Side-chain edits in a minibinder against a Bacillaceae DUF4367 protein

The target is a DUF4367 domain-containing protein from Bacillaceae: MYLQSGYGNVYEELQESKEHFRKNIVLPHRLPPVAFTHSFGRFSDLDGHLNDEFEIEYINEDKPYHHYKILVRPVEFGIKFEDKHITQTVNLRDGSKAIYSTATDRFNLLAFEKDGFQYILSISKDVTTVSKEVLAEIADSVRNN

The starting design, a 70-residue minibinder, is the first baseline: MKLSEVRLMDKEGNVYVLLLSESGDAYIFQFTKFDPSGKVLKFFYMMFDKRASGERAYRYFVRALREYLA

Predicted complex (target, then binder):
């Protein structure tokens, strides 16, 4: 099922995204402090469409609802958050702001922008040990070495 | 808000629920597989900024699943 959805090796999918966007996508250096058993990458060039994205999904085979996902899109095609769906804004260490939203069923989101990309860190609400502060630490780890 | 949903069953009695919904600021496609006892075996989702993109993903996976189960 994952292969039919376009998920594959993270490194290979990241290289495909680099060729498409003509830019490197810098990934967070940190992960949520919970157990995952597998990770998969996906680059999507949807139908010659503006919804191009790169994503990484982390799963746990023993807890199928324990999902963590990193979604990366050009800012001009990012998800626009309505004010009523913004639970809190969070200041990142580089001085930028992130949006924390609990409005989405099943998932809590931390969204931020860096170098022309919108990043969304998406964690299943079933994973109760990952707070907005944990997501902000992960967001802070998006940097060039 | 639920936009589209289908439930399919394979020969082993596993149930597949494919759902497109609008939630918060996003359109979300969800895939859930249950065994005959109702235990979740697999789950994944995709998130879109546009309804049309979510609908295309929904139709794609529904078609792919029907072919897989045929």
């Amino acid at each position: 099922m994952y292969l039919q959805s376009g998920y594959g090796n993270v490194y290979e999918e990241l290289q495909e995204s680099k060729e498409h966007f003509r830019k490197n996508i810098v990934l967070p250096h940190r992960l949520p402090p919970v157990a995952f058993t597998h990770s998969f990458g996906r680059f999507s060039d949807l139908d010659g469409h503006l919804n191009d994205e790169f994503e990484i999904e982390y799963i746990n085979e023993d807890k199928p609802y324990h999902h963590y996902k990193i979604l990366v899109r050009p800012v001009e095609f990012g998800i626009k958050f309505e004010d009523k769906h913004i639970t809190q804004t969070v200041n990142l260490r580089d001085g930028s702001k992130a949006i924390y939203s609990t409005a989405t069923d099943r998932f809590n989101l931390l969204a931020f922008e860096k170098d022309g990309f919108q990043y969304i860190l998406s964690i299943s609400k079933d994973v109760t040990t990952v707070s907005k502060e944990v997501l902000a630490e992960i967001a802070d780890s998006v940097r060039n070495n | 808000m639920k936009l589209s949903e289908v439930r399919l069953m394979d020969k082993e009695g596993n149930v597949y629920v494919l759902l497109l919904s609008e939630s918060g600021d996003a359109y979300i496609f969800q895939f859930t597989k249950f065994d005959p006892s109702g235990k979740v075996l697999k789950f994944f989702y995709m998130m879109f900024d546009k309804r049309a993109s979510g609908e295309r993903a929904y139709r794609y996976f529904v078609r792919a699943l029907r072919e897989y189960l045929a």

The site spans target strands bearing His67, Lys69, Arg73 and Phe107, the loops around Ile79 and Thr104, and the target's N-terminus. The binder's fourth strand makes backbone hydrogen bonds along this surface. All structures and binding outcomes here are computed, not measured.

Problem: What happens when binder Phe44, in the fourth strand, changes to Leu?

Solution: Predicted affinity falls sharply. Phe44 rests against target Tyr2, whereas the Leu variant cannot be placed reliably. Leucine may suit this spot poorly, so keeping a side chain hydrophobic is no guarantee of safety. Phe44 stays.

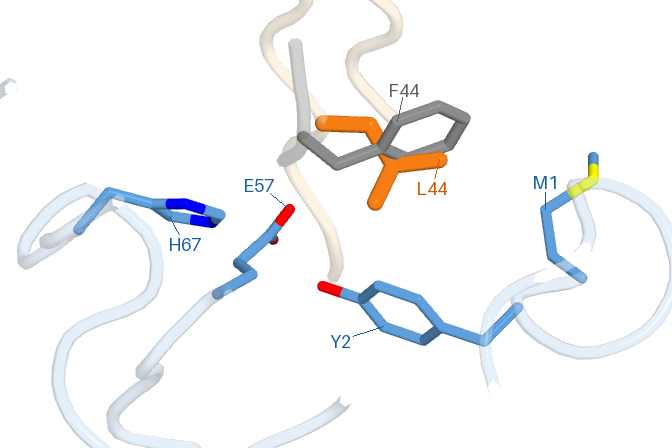
Phe44 to Leu, overlaid on the earlier pose, with the old side chain gray, the new one orange, and target Met1, Tyr2, Glu57 and His67 blue. These views use one predicted model apiece and draw its polar contacts as dashes; the text goes by what most predictions agree on, which may be fewer bonds.

Problem: How does Asp25 to Pro, in a binder loop, fare?

Solution: It outperforms the baseline in silico and is carried forward. Asp25 touches target Lys80, Phe81 and His85 and hydrogen-bonds to His85 and the Glu82 backbone, but its charge lies near acidic Glu82. Pro25 sits against target Ile79, Phe81 and His85, while binder Gly24 gains a backbone hydrogen bond to His85. Nonpolar packing and relief of repulsion plausibly outweigh the lost bonds.

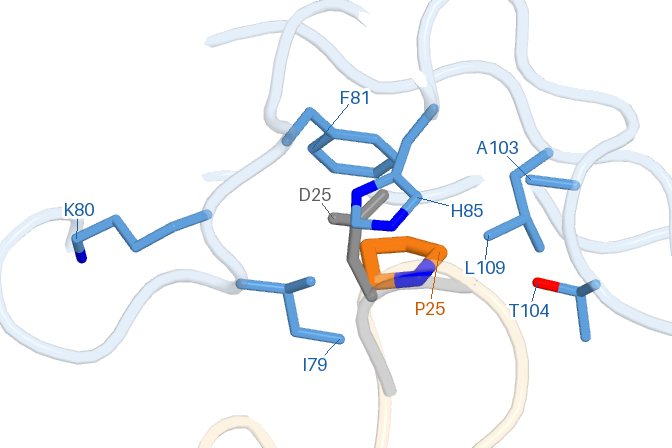
Asp25 to Pro, with target Ile79, Lys80, Phe81 and His85.

Problem: What follows from pairing Gly24 to Gln, in that loop, with Ala26 to Glu, in the third strand?

Solution: The variant ranks far lower, and neither edit is kept. In the baseline, Gly24 bonds to target His85 and Ala26 grazes target Ile79; the variant has no dependable pose. The loop may need glycine's flexibility, or a charge may be unwelcome beside Ile79, but the trial cannot separate these effects.

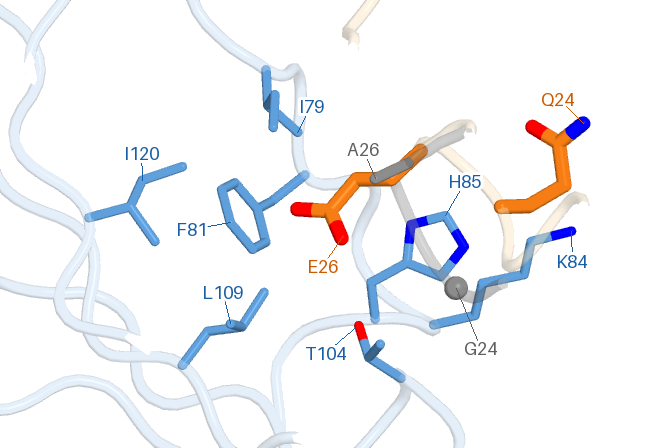
Gly24 to Gln and Ala26 to Glu, overlaid on the earlier pose, with target Ile79, Phe81 and His85.

Problem: And Ser23 to Asp, in the binder's second strand, together with Phe61 to Ser, in its helix?

Solution: Predicted binding is improved, and both edits join the baseline. Asp23 keeps serine's contact with target Thr104 and its hydrogen bond to the Asp105 backbone, and now also packs against Asp105 despite their like charges. Ser61 gives up phenylalanine's contact with target Ser5. Elsewhere, binder Ala26, Ile28 and Phe44 settle against target Ile79, Thr104 and Tyr7, respectively. Neither edit can be credited alone.

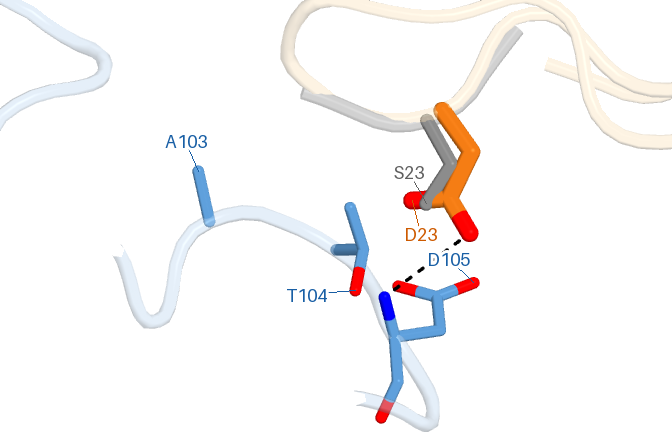
Ser23 to Asp, with target Ala103, Thr104 and Asp105.

Problem: What does Tyr60 to Arg do in the binder's helix?

Solution: Predicted binding is essentially unchanged, so Tyr60 remains. Neither residue engages the target consistently, which may explain the tolerance. Binder Phe44 loses contact with target Tyr7, and binder Tyr68 with target Met1, at no evident cost.

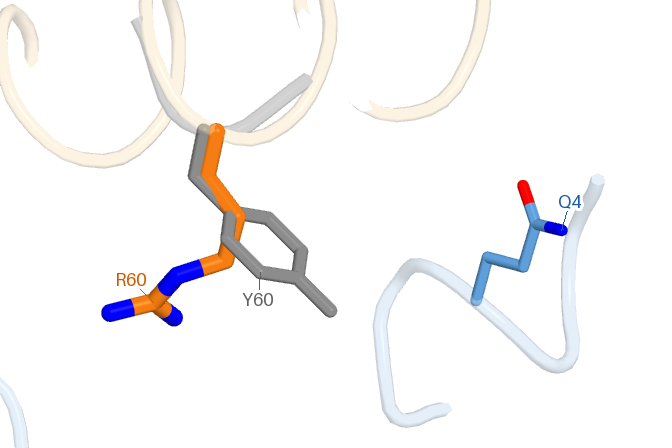
Tyr60 to Arg, with target Gln4.

Problem: Where does Tyr45 to Gln, in the binder's fourth strand, rank?

Solution: It ranks far below the baseline. Tyr45 lies against target His67, Lys69 and Phe107, makes a backbone hydrogen bond to Lys69 and also bonds to Ser122. With Gln, no convincing bound arrangement emerges. Glutamine can form hydrogen bonds, but probably lacks the reach and broad surface of the phenol ring.

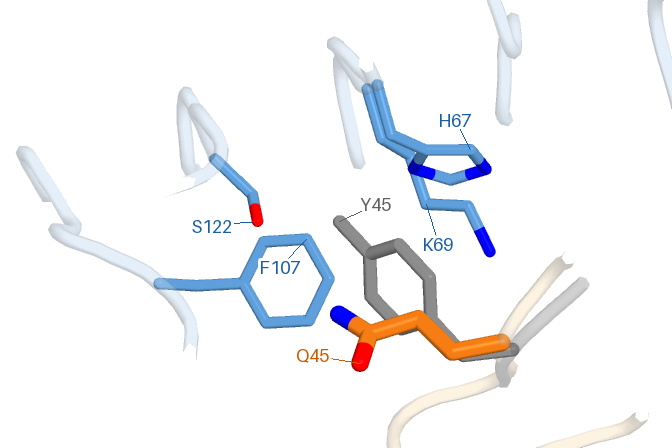
Tyr45 to Gln, with target His67, Lys69, Phe107 and Ser122.

Problem: What is the effect of Arg56 to Pro in the binder's helix?

Solution: The edit is predicted to destabilize the complex greatly and is dropped. Arg56 forms a salt bridge with target Asp47 in the starting design but has no steady partner in this baseline, so contacts do not explain why the variant's placement becomes uncertain. Proline lacks the amide hydrogen that helices use, and may disrupt the binder's own fold.

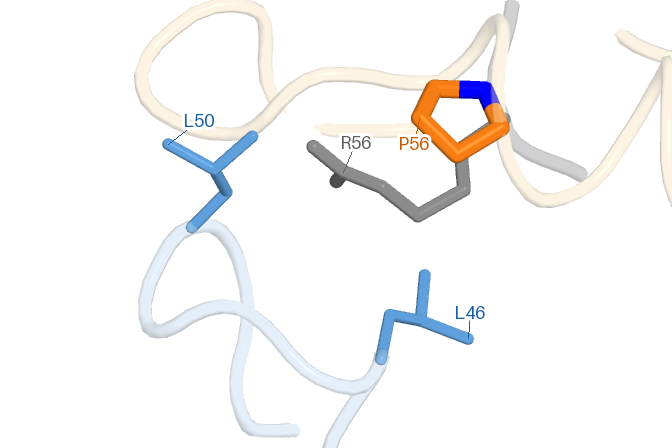
Arg56 to Pro, overlaid on the earlier pose, with target Leu46 and Leu50.

Problem: How does the binder respond to Asp23 to His in its second strand?

Solution: It underperforms by a wide margin in silico. His23 still touches target Thr104 and Asp105, but the hydrogen bond to the Asp105 backbone disappears, as does binder Phe44's contact with target Tyr7. That bond seems to matter more than removing the pairing of like charges.

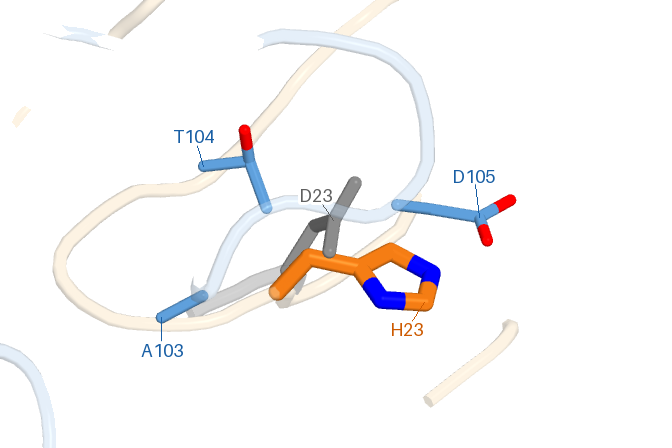
Asp23 to His, with target Ala103, Thr104 and Asp105.

Problem: What about Asp23 to Gly at the same position?

Solution: Predicted binding is strongly reduced, and Asp23 stays. Gly23 makes a backbone hydrogen bond to target Thr104 in place of aspartate's packing and its bond to Asp105. Binder Gln30 gains packing against target Arg106, while binder Ala26 and Tyr68 part from target Ile79 and Met1. Since both a larger and a smaller residue rank poorly, the missing Asp105 bond is a likelier cause than crowding.

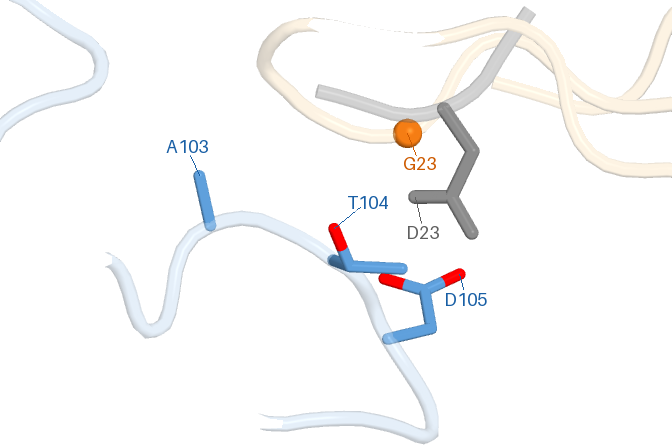
Asp23 to Gly, with target Ala103, Thr104 and Asp105.

Problem: Back in the binder's fourth strand, what comes of Tyr45 to Glu?

Solution: Predicted affinity falls steeply. Glu45 retains the backbone bond to target Lys69 and contact with Phe107, but loses the Ser122 bond and the packing against His67 and Lys69. Binder Met46 picks up target Arg42, while binder Ala26 and Ile28 let go of target Ile79 and Thr104. Even with a lysine nearby, the carboxylate forms no salt bridge and appears a poor substitute for the ring.

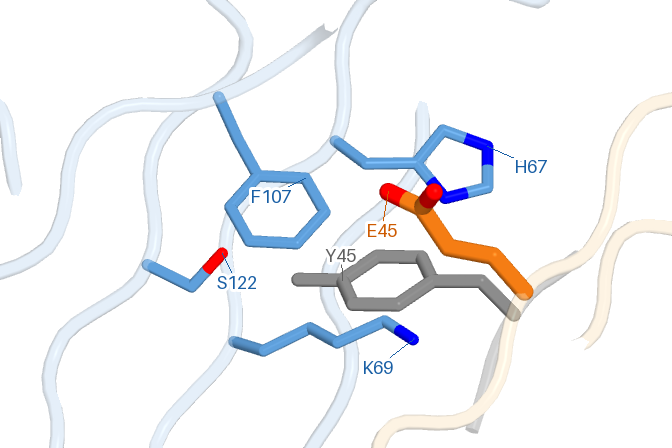
Tyr45 to Glu, with target His67, Lys69, Phe107 and Ser122.

Problem: Further along that strand, how does Phe48 to Ile compare?

Solution: It ranks about level with the baseline, which keeps Phe48. Phenylalanine leans on target Leu46, whereas isoleucine only brushes Asn51, Arg73 and Ile79 in a shifted pose. Binder Met47 reaches target Leu71, and binder Arg51 bonds to the backbones of target Phe77 and Gly78. These gains may offset losing the salt bridge from binder Asp49 to target Arg73, along with packing by binder Ile28 and Tyr68.

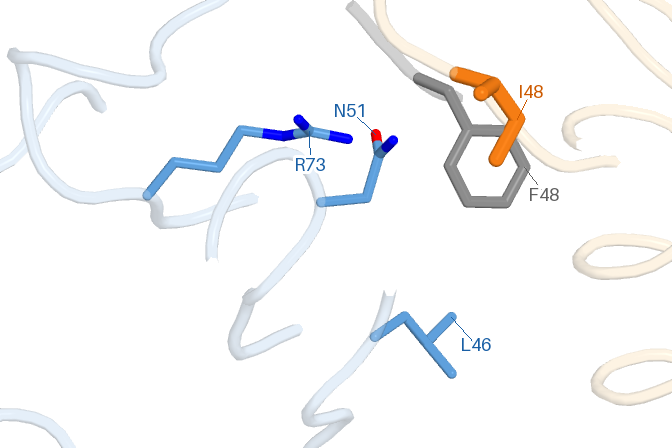
Phe48 to Ile, with target Leu46, Asn51 and Arg73.

Problem: What does a different ring do, with binder Tyr45 to His?

Solution: The variant ranks lower, so Tyr45 is retained. His45 preserves the backbone bond to target Lys69 and packs against Lys69 and Phe107, but misses His67 and Ser122. The penalty is milder than with Gln or Glu, suggesting that a smaller aromatic ring does part of tyrosine's job.

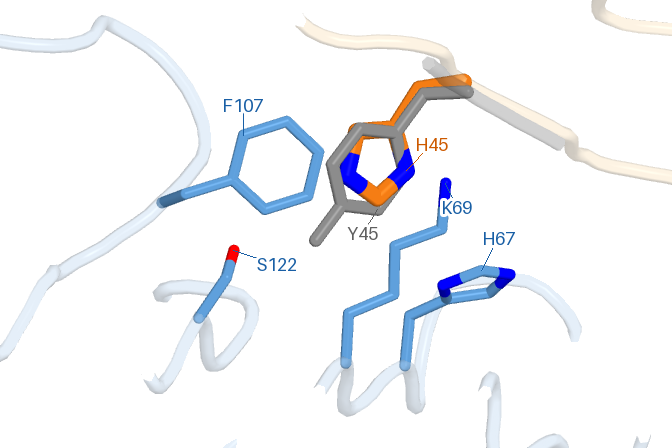
Tyr45 to His, with target His67, Lys69, Phe107 and Ser122.

Problem: How do Asp23 to Lys and Ala26 to Trp, in the binder's second and third strands, fare together?

Solution: The pair underperforms heavily in silico and is set aside. Lys23 touches target Ala103 and Thr104 without bonding to Asp105. Trp26 extends alanine's Ile79 contact to target Leu71, Leu109 and Ile120. However, binder Gly24 and Met47 lose their backbone bonds to target His85 and Arg73, and binder Pro25 leaves target Phe81. The indole may wedge the partners apart, though the change at position 23 could itself account for the drop.

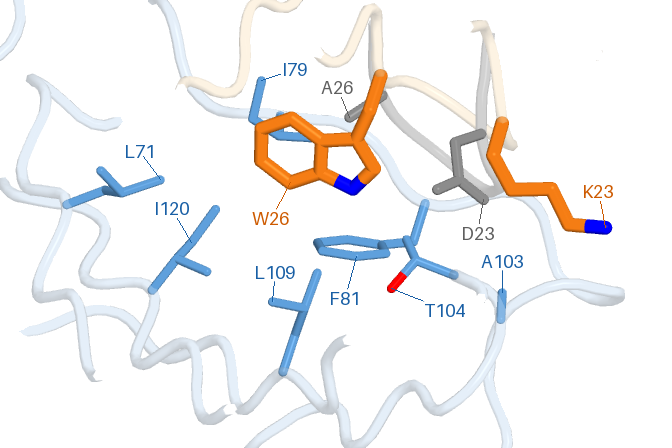
Asp23 to Lys and Ala26 to Trp, with target Leu71, Ile79, Ala103, Thr104, Leu109 and Ile120.

Problem: What results from Phe44 to Asp in the binder's fourth strand?

Solution: Predicted affinity rises, and Asp44 enters the baseline. Where Phe44 packs against target Tyr7, Asp44 hydrogen-bonds to it and forms a salt bridge with target Lys69, apparently outweighing repulsion from nearby Glu57. Binder Phe29 and Met46 gain contact with target Leu3, and binder Met47 with target Leu71, although binder Asp49 loses its salt bridge and Tyr68 its packing. Aspartate seems to replace the ring's contribution with polar bonds that leucine cannot offer.

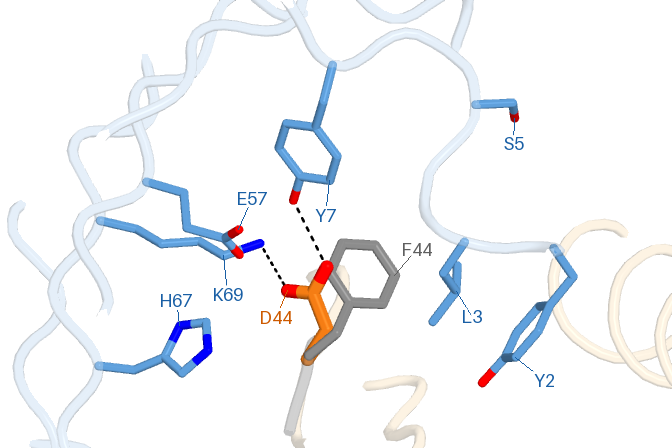
Phe44 to Asp, with target Leu3, Tyr7, Glu57 and Lys69.

Problem: In the binder's loop, what does Pro25 to Gly do?

Solution: Predicted binding is reduced, and Pro25 stays. Proline fits against target Ile79, Phe81 and His85, while glycine merely skims Ile79, Lys80 and His85. Binder Gly24 also loses its bond to His85. The proline ring probably supplies both packing surface and a restraint on the loop.

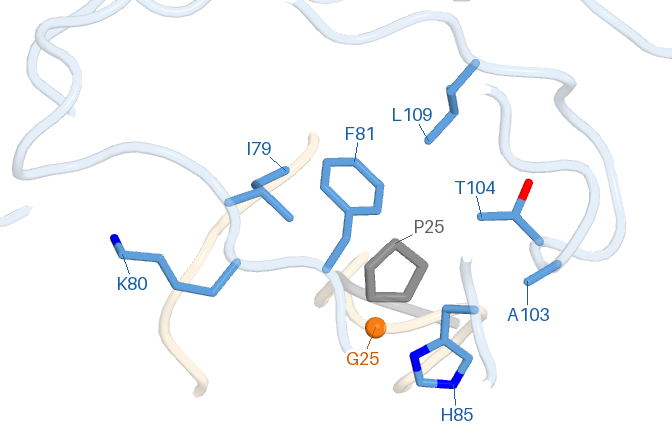
Pro25 to Gly, with target Ile79, Lys80, Phe81 and His85.

Problem: How does Phe31 to Leu, in the binder's third strand, turn out?

Solution: Predicted affinity holds roughly steady, and the baseline keeps Phe31. Phenylalanine contacts target Met1 and Leu3, and leucine only Leu3, suggesting that the Met1 contact contributes little.

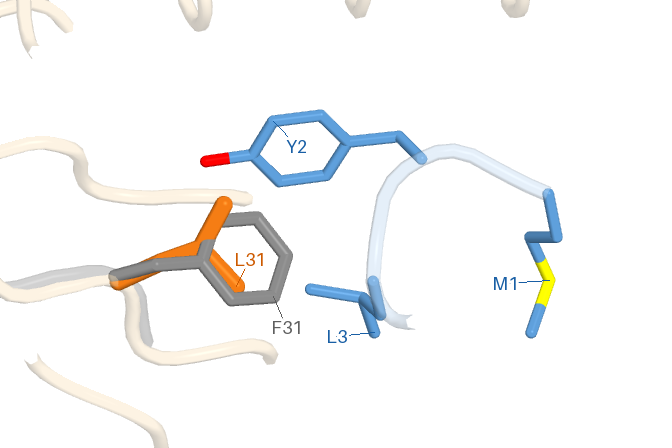
Phe31 to Leu, with target Met1, Tyr2 and Leu3.

The best design overall carries Ser23 to Asp, Asp25 to Pro, Phe44 to Asp and Phe61 to Ser. It ranks far above the start, with a confidently predicted interface.

Its sequence is: MKLSEVRLMDKEGNVYVLLLSEDGPAYIFQFTKFDPSGKVLKFDYMMFDKRASGERAYRYSVRALREYLA

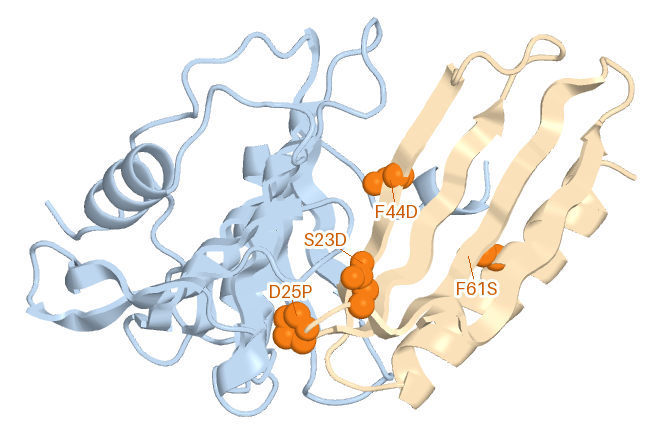
The final complex, with the target pale blue, the binder pale orange and the side chains that differ from the start as orange spheres.

What, then, does this target want? The predictions favor a binder strand held by backbone hydrogen bonds to target Lys69 and Arg73. On it, Tyr45 supplies a ring for target His67 and Phe107 and a bond to Ser122, while Asp44 engages target Tyr7 and Lys69. Binder Phe43 and Met47 add broad nonpolar packing, though neither is varied here. Around the binder's loop, the predictions favor a short side chain at position 23 that bonds to the target Asp105 backbone, and proline at 25 against target Ile79, Phe81 and His85. Small residues at 24 and 26 look prudent, on the evidence of paired edits only.

Binder positions 31, 48 and 60 each tolerate the one substitution tried, and Ser61, which touches target Tyr2 in the final model, is never tested alone. The predictions argue against Leu at 44, Gln, Glu or His at 45, Gly at 25, Pro at 56 in the helix, and residues at 23 that give up the bond to target Asp105.